# A Two-Helix Minibinder for an HTH AsnC-Type Domain-Containing Protein

The target is an HTH asnC-type domain-containing protein.

Target sequence: MGDLPQISEAAGGRTPGGAPDGGSSAGASGVPSGPMALDAIDRQIIALLHENARIPNVDLARAVGVSPSTCLARVRSLRERGVITRYTAEINPLALGFTLQALVSVRIRPGARHLMEQISDELRTQPEVAQLFFLGGSEDFLIHVRVRDSEHVRQFVLKNLSANPAVALTETNLVFEHHTALSAGLRTVL

Starting binder, 66 residues: SLIAELRALLRELRGINDQMFAVWGKMAEVPEGSPEMKEYEAQEEDIFIRNQETFQKILAVMEALQ

Here is the predicted structure of the unmutated complex.
């Protein structure tokens, strides 16, 4: 173990403040202890990253009043504790030409229900899929998709659902955005 | 239950969309700027509003199911 005996150093040293072992059990004074305990610096970091996840670490550290190395350690700790789950970008679907939404209800054959988790996992990897929900009953799940047009939703259903022998039935319902320019475009192509 | 509510909203959305397709079919048969077209445009606007309202209810139920 390479740890120093605490007693001989303590006699000289000073087991001063910052005794880290006991501190870990106590957390920050006046703040609840536990895996998700957040101090004021942690909360400031979270707020700034929520506003701009691309903030440079030096600017983040300055804003919260710590050294850059301390800030990096705090951010890493927040990720390791699961407080920060992932970084992502919000992509405007209209910029990709995804102007149409649809809700696709899916029924899996009774003899193939053991495959539902596998099928849902594969569907979640598709770029069209925004959300997927298990329902049970007469439909097994509901898929929210974003697509370019009605042909794109047809190809999505064909490729990912109709071609799968485990799928008994699908039902697709379109969603229309309420914008004058978008409405005119949908009317022209539909 | 939330799932029963979701199914009812999905049926409602399907009905709203059927109405829209019917209106668009009629619009294709009349002249631009005619009194008939203006009437259909008013129906279209109402149907867009109902479609979006129903979709927002569906989203709210889906969020509550998570």
């Amino acid at each position: 173990m390479g740890d120093l005996p605490q007693i001989s150093e303590a006699a000289g040293g000073r087991t001063p403040g910052g005794a880290p072992d006991g501190g870990s059990s106590a957390g920050a004074s006046g703040v609840p202890s536990g895996p998700m305990a957040l101090d004021a610096i942690d909360r400031q970091i979270i707020a700034l990253l929520h506003e701009n996840a691309r903030i440079p670490n030096v600017d983040l550290a300055r804003a919260v009043g710590v050294s850059p190395s301390t800030c990096l350690a705090r951010v890493r700790s927040l990720r390791e504790r699961g407080v920060i789950t992932r970084y992502t970008a919000e992509i405007n679907p209209l910029a990709l030409g995804f102007t149409l939404q649809a809700l696709v209800s899916v029924r899996i054959r009774p003899g193939a229900r053991h495959l539902m988790e596998q099928i849902s996992d594969e569907l979640r990897t598709q770029p069209e899929v925004a959300q997927l929900f298990f329902l049970g009953g007469s439909e097994d799940f509901l898929i929210h998709v974003r697509v370019r047009d009605s042909e794109h939703v047809r190809q999505f259903v064909l490729k990912n659902l109709s071609a799968n022998p485990a799928v008994a039935l699908t039902e697709t319902n379109l969603v229309f955005e309420h914008h004058t320019a978008l409405s005119a475009g949908l009317r022209t192509v539909l | 239950s939330l799932i029963a509510e979701l199914r009812a909203l999905l049926r409602e959305l399907r009905g709203i969309n059927d109405q829209m397709f019917a209106v668009w079919g009629k619009m294709a048969e009349v002249p631009e700027g005619s009194p008939e077209m203006k009437e259909y445009e008013a129906q279209e606007e109402d149907i867009f509003i109902r479609n979006q309202e129903t979709f927002q209810k569906i989203l709210a139920v889906m969020e509550a199911l998570q």

All structures and binding effects described here are computed; none has been measured.

## The middle of helix 1

Step 1 introduces L13F into the binder's first helix, and predicted affinity rises sharply. Leu13 rests only against the target's Asn173, whereas Phe13 also reaches Leu103, Leu174 and Val175. The broad ring probably covers a largely nonpolar patch of strand that leucine leaves partly open. Elsewhere, the binder's Asn17 comes to lie against the target's Asn173, and its Met62 and Gln66 engage the target's Gln131, the latter by a hydrogen bond. This variant becomes the parent for the next step.

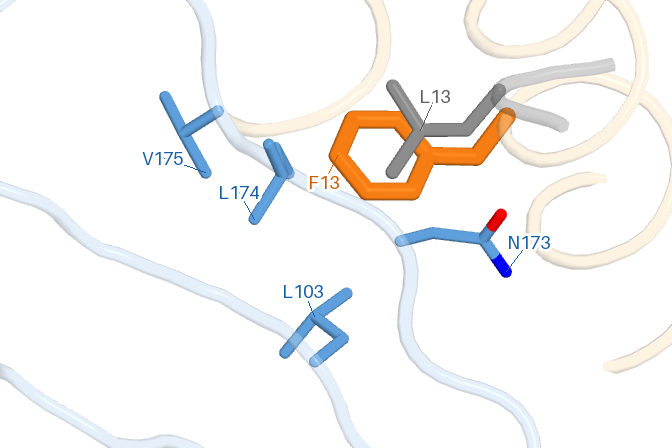
L13F beside the target's Leu103, Asn173, Leu174 and Val175, with the old side chain gray, the new one orange and target residues blue. Throughout, dashed lines are the polar contacts of just the one model drawn; the text counts only contacts that most of the models share.

In step 2 the same helix is modified through I16F, and predicted affinity falls steeply. Ile16 has no stable contact with the target, and the variant cannot be placed with confidence, so contacts do not explain the loss. The larger ring might disturb the binder's own packing. Ile16 stays.

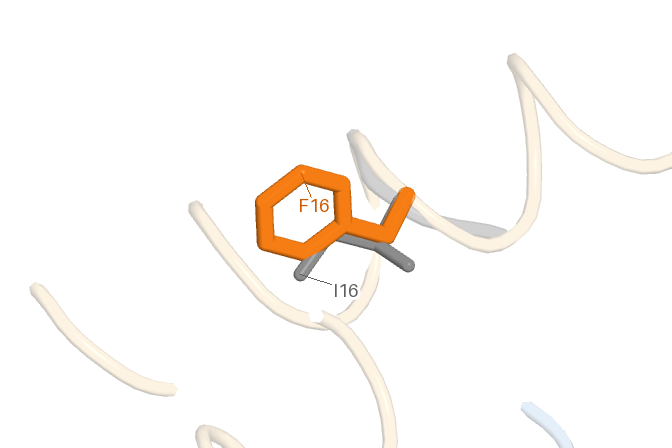
I16F laid onto the parent's pose, with no target residue near enough to draw.

Step 3 tests R14M, whose affinity in silico drops far below the parent's. The binder's Arg14 forms salt bridges with the target's Glu139 and Glu171 and lies against Glu171 and Asn173. No reliable binding mode emerges for Met14. Methionine is long and flexible but uncharged, which suggests that this acidic site needs the positive charge. Arginine is retained.

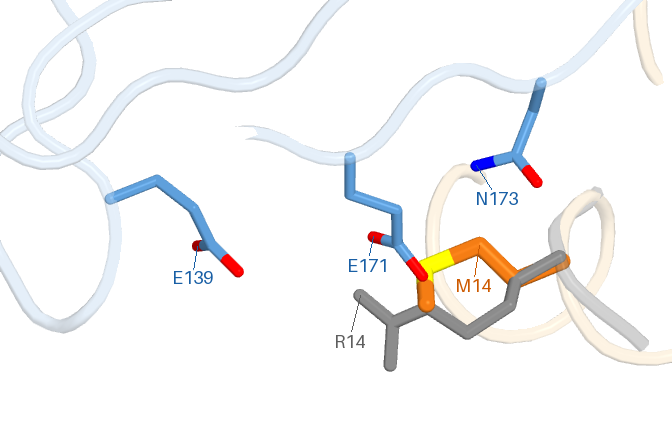
R14M laid onto the parent's pose, near the target's Glu139, Glu171 and Asn173.

## Along both helices

Step 4 combines A22E in helix 1 with E63N near the end of helix 2, and the predicted affinity they confer exceeds the parent's. Binder position 22 makes no lasting target contact as either alanine or glutamate. Glu63 also makes none, while Asn63 just grazes the target's Gln131. The binder's Trp24 loses its contact with the target's Leu190. These changes offer no clear explanation, and neither substitution can be credited alone. Both enter the new parent.

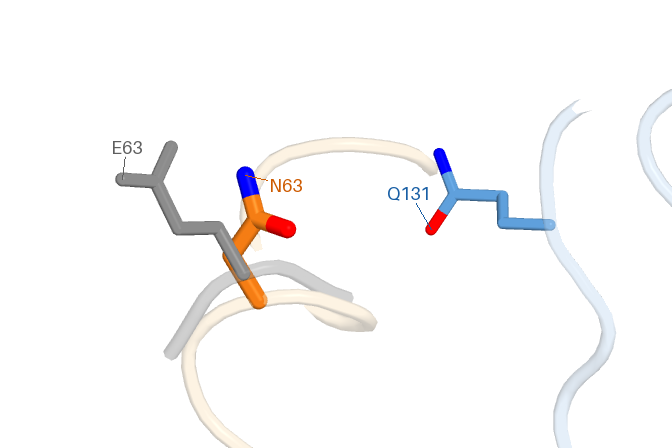
E63N beside the target's Gln131.

With P35E in step 5, affinity is expected to stay about where it is. Neither proline nor glutamate at this helix 2 position holds a contact with the target, which may be why such different side chains perform alike. The parent keeps Pro35.

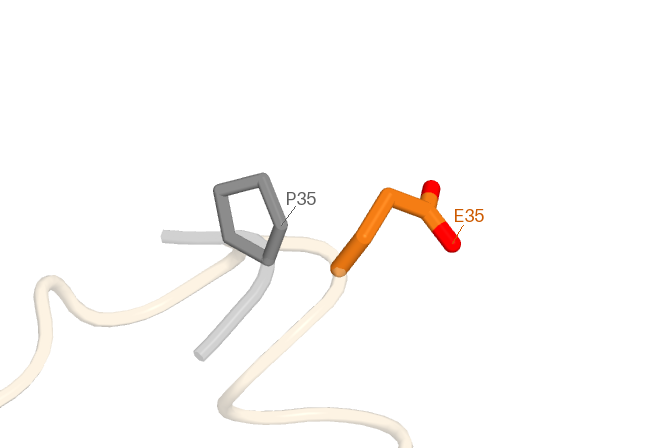
P35E, with no target residue close enough to show.

Step 6 pairs F13Q with F21L, both in helix 1, and predicted affinity is greatly reduced. In the parent, Phe13 covers the target's Leu103 and Asn173 to Val175, while Phe21 meets its Leu190. The variant has no dependable pose. A polar glutamine is probably a poor match for the first patch, and leucine offers less surface at the second, but their effects cannot be separated. Both phenylalanines remain.

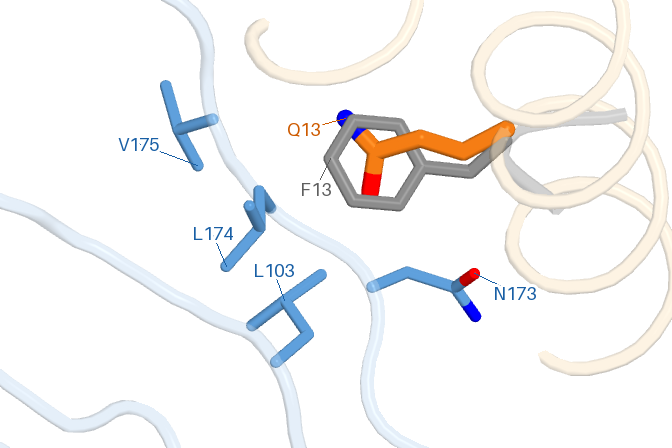
F13Q laid onto the parent's pose, with the target's Leu103, Asn173, Leu174 and Val175.

Step 7 returns the binder to its original leucine through F13L, and computed affinity falls a long way. Leu13 touches the target's Leu103 and Asn173 but gives up the ring's contacts with Leu174 and Val175. The binder's Leu6 also parts from the target's Phe133. The result mirrors step 1 and suggests that hydrophobic character is not enough here without size and shape. Phe13 is kept.

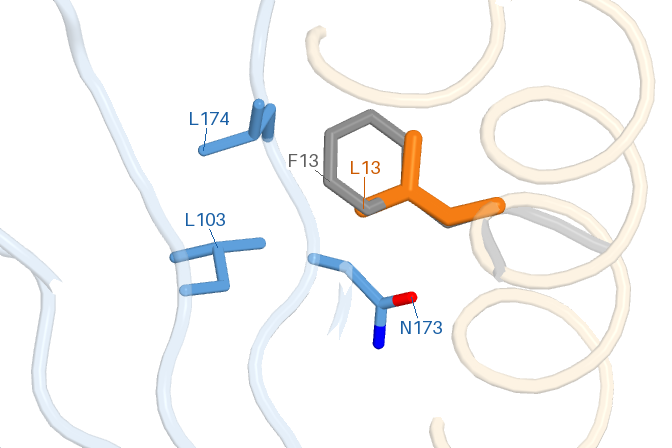
F13L with the old binder laid onto the new pose, beside the target's Leu103, Asn173 and Leu174.

In step 8, the N63Y variant is on par with the parent in silico. The faint contact between the binder's Asn63 and the target's Gln131 disappears, and Tyr63 finds no regular partner. The binder's Leu6 again loses the target's Phe133, so neither contact appears to matter much. Asn63 is carried on.

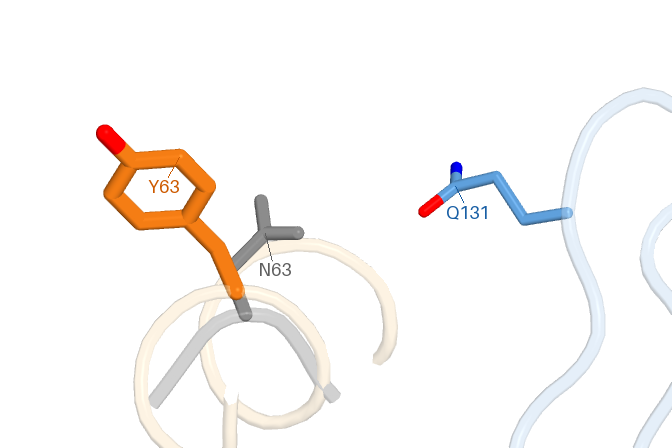
N63Y near the target's Gln131.

## The target's Arg187, strand face and Phe133 edge

Step 9 makes E44D in helix 2, and the resulting predicted affinity trails the parent's by a wide margin. The binder's Glu44 forms a salt bridge with the target's Arg187; with Asp44, no convincing complex is obtained. The charge is unchanged, so the likely cause is the shorter side chain, through either its geometry or aspartate's weaker tendency to form a helix. Glu44 stays.

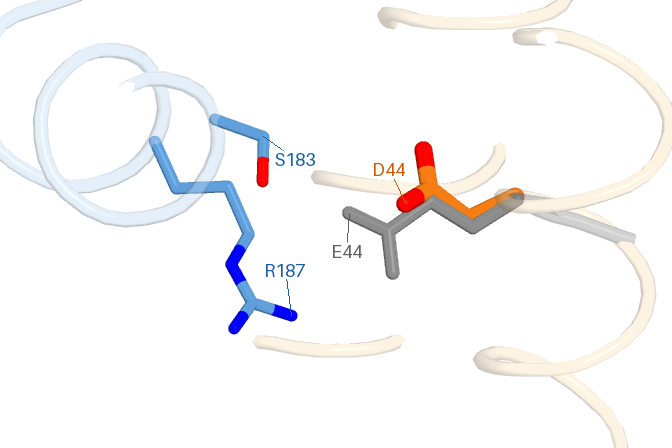
E44D laid onto the parent's pose, near the target's Ser183 and Arg187.

With F13A in step 10, affinity is expected to decrease markedly. Of the ring's partners on the target, alanine keeps only Asn173, probably leaving the nonpolar patch underfilled. The binder's Leu6 and Leu65 both lose the target's Phe133. New contacts do appear: the binder's Arg14 gains a backbone hydrogen bond with Asn173, Phe21 meets Leu174, and Trp24 meets Leu190. They evidently do not compensate, and the parent is unchanged.

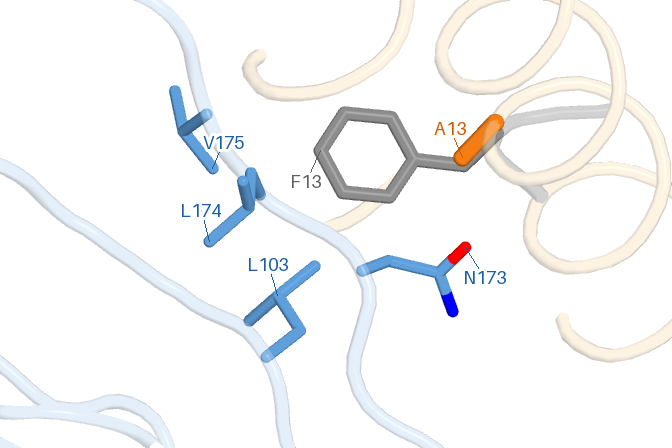
F13A against the target's Leu103, Asn173, Leu174 and Val175.

Step 11 places I3L near the start of helix 1, which leaves predicted affinity essentially unchanged. The binder's Ile3 leans on the target's Phe133, while Leu3 has no persistent contact. That bit of packing therefore seems dispensable. Leucine is not adopted.

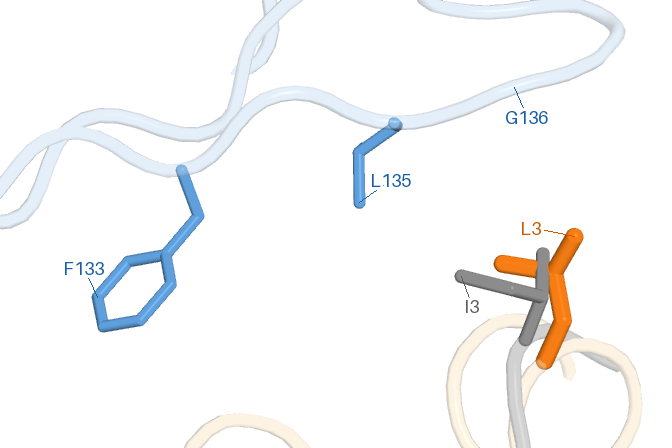
I3L near the target's Phe133, Leu135 and Gly136.

Step 12 modifies the same position through I3T, and computed affinity holds steady. The smaller, polar threonine gives up the target's Phe133 and only brushes Gly136, while the binder's Trp24 regains the target's Leu190. Together with step 11, this suggests that position 3 does not need a large hydrophobic side chain. Ile3 remains in the parent.

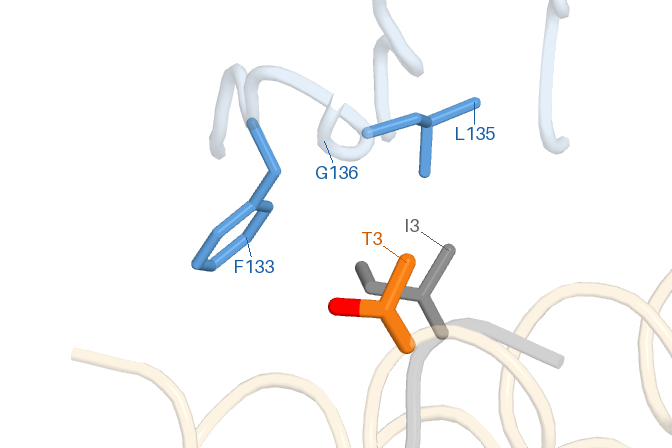
I3T near the target's Phe133, Leu135 and Gly136.

Step 13 joins F13Y and E44Y, and affinity in silico declines severely relative to the parent. The binder's Phe13 packing and its Glu44 salt bridge to the target's Arg187 are altered together, and the resulting pose is too uncertain to interpret. Tyr13 might push a hydroxyl into the nonpolar patch, and Tyr44 lacks the charge for a salt bridge. Either or both could be responsible, and neither is kept.

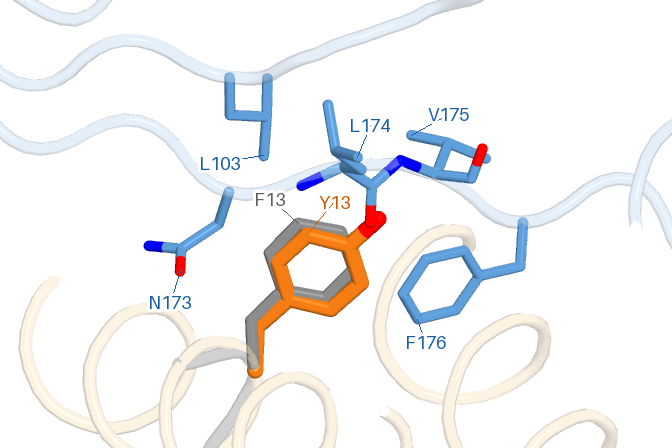
F13Y laid onto the parent's pose, with the target's Leu103 and Asn173 to Phe176.

## The target's Phe176 and Gly136 loops and the binder's turn

Step 14 introduces F48I in helix 2, conferring a predicted affinity above the parent's. The binder's Phe48 lies against the target's Phe176, Glu177, His178 and Ser183, and Ile48 keeps all of these but Ser183. The binder's Trp24 also recovers the target's Leu190, although that contact brings no gain in step 12. The contacts alone do not account for the improvement; a compact, branched side chain may simply fit this loop more comfortably than a ring. The variant becomes the parent.

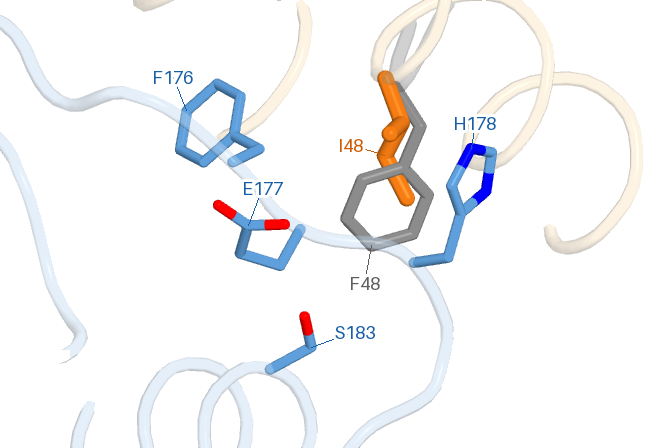
F48I beside the target's Phe176, Glu177, His178 and Ser183.

With L6Y and N51M together in step 15, affinity is expected to drop substantially. In the parent, Leu6 of helix 1 touches the target's Leu135. Asn51 of helix 2 hydrogen-bonds to the backbone of the target's Leu174 and Phe176 and rests against Val175 and Phe176. The variant yields no trustworthy pose. Methionine cannot reproduce the amide's hydrogen bonds, and tyrosine may crowd its site, but the loss cannot be assigned to either alone. Both are discarded.

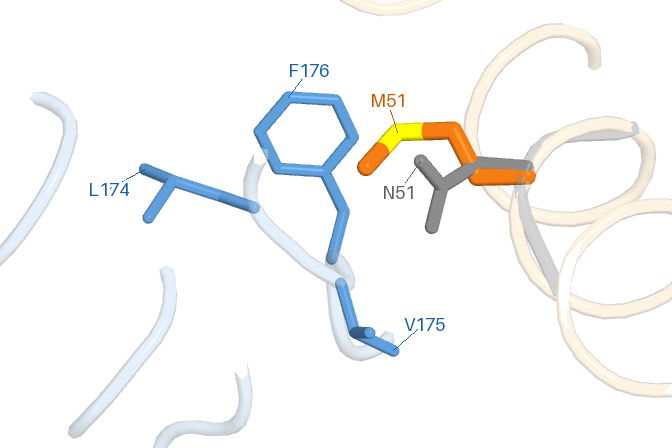
N51M laid onto the parent's pose, beside the target's Leu174, Val175 and Phe176.

Step 16 puts E32P in the loop between the binder's helices, leaving predicted affinity much as it is. Neither residue makes sustained contact with the target, and the loop apparently accommodates proline's restricted backbone. The parent keeps Glu32.

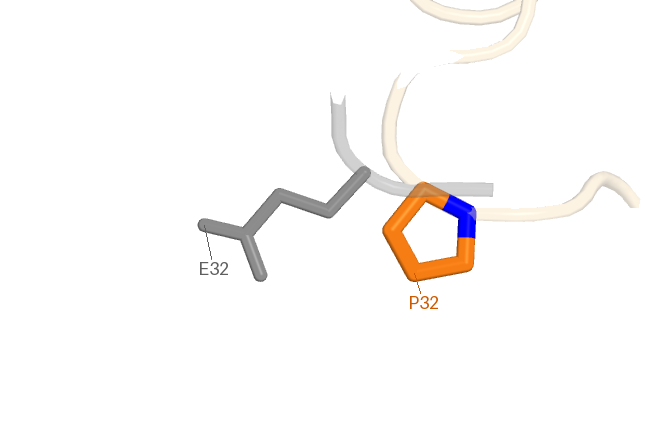
E32P, with no target residue within drawing range.

In step 17 the binder is modified through R7Q and E44D, and computed affinity falls heavily. Arg7 in helix 1 donates a hydrogen bond to the backbone of the target's Gly136, a link that Gln7 does not maintain. Asp44 does form the salt bridge with the target's Arg187 in this model, so the loss in step 9 cannot simply be put down to an inability to reach it. Since E44D is costly by itself, the contribution of R7Q remains unknown. Neither is carried forward.

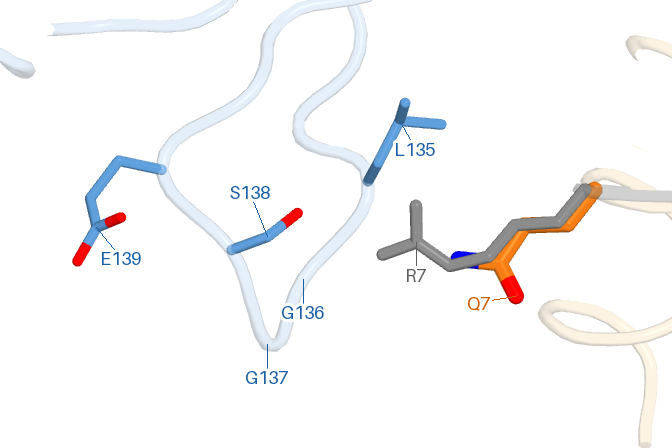
R7Q beside the target's loop from Leu135 to Glu139.

Step 18 tests I48V, whose affinity in silico roughly matches the parent's. Valine is one carbon smaller, yet it touches the same target residues as isoleucine: Phe176, Glu177 and His178. This supports the inference that a compact, branched side chain is sufficient here. Ile48 is retained.

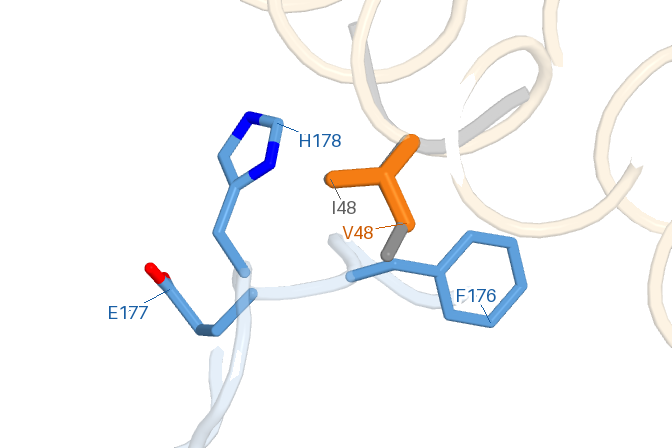
I48V beside the target's Phe176, Glu177 and His178.

## What the target wants from a binder

The best design is the parent established in step 14, carrying L13F, A22E, F48I and E63N. Its modelled interface is confident, and it is predicted to bind far better than the starting binder.

Final sequence: SLIAELRALLREFRGINDQMFEVWGKMAEVPEGSPEMKEYEAQEEDIIIRNQETFQKILAVMNALQ

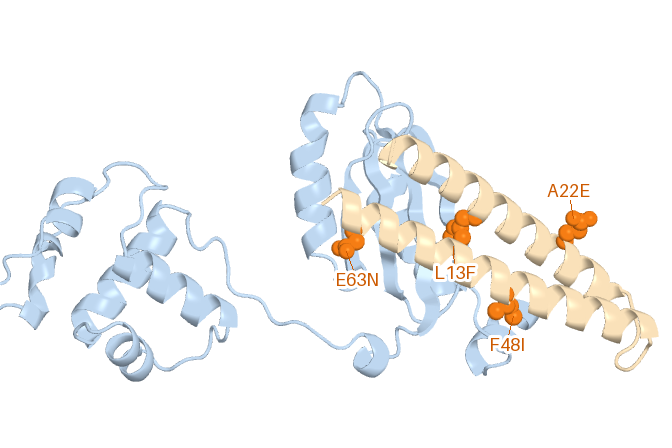
The final complex, with the target pale blue, the binder pale orange and the side chains that differ from the start as orange spheres.

The predictions favor phenylalanine at binder position 13, spanning the target's Leu103 and Asn173 to Val175. They favor arginine at 14, facing the target's Glu171, and glutamate at 44, facing its Arg187. At 48, against the target's loop from Phe176 to His178, isoleucine is preferred to phenylalanine, and valine does about as well.

Other contacts recur in the models but are not tested singly. The binder's Asn17, Asn51 and Gln52 hydrogen-bond to the target backbone at Leu174 or Phe176, and its Arg7 does so at Gly136. Its Met20, Trp24 and Ile47 pack around the target's Phe176, while Leu10, Phe55, Ile58 and Met62 cover the strand face that includes Leu103 and Leu142. Binder positions 3, 32, 35 and 63 accept the replacements tried with little predicted effect.

The predictions argue against shrinking the side chain at 13, removing the charge at 14, shortening the acid at 44 and placing phenylalanine at 16, even though that position has no stable target contact. They also disfavor the paired substitutions that put a polar group at 13 or remove the amide at 51, though there the individual effects remain unresolved.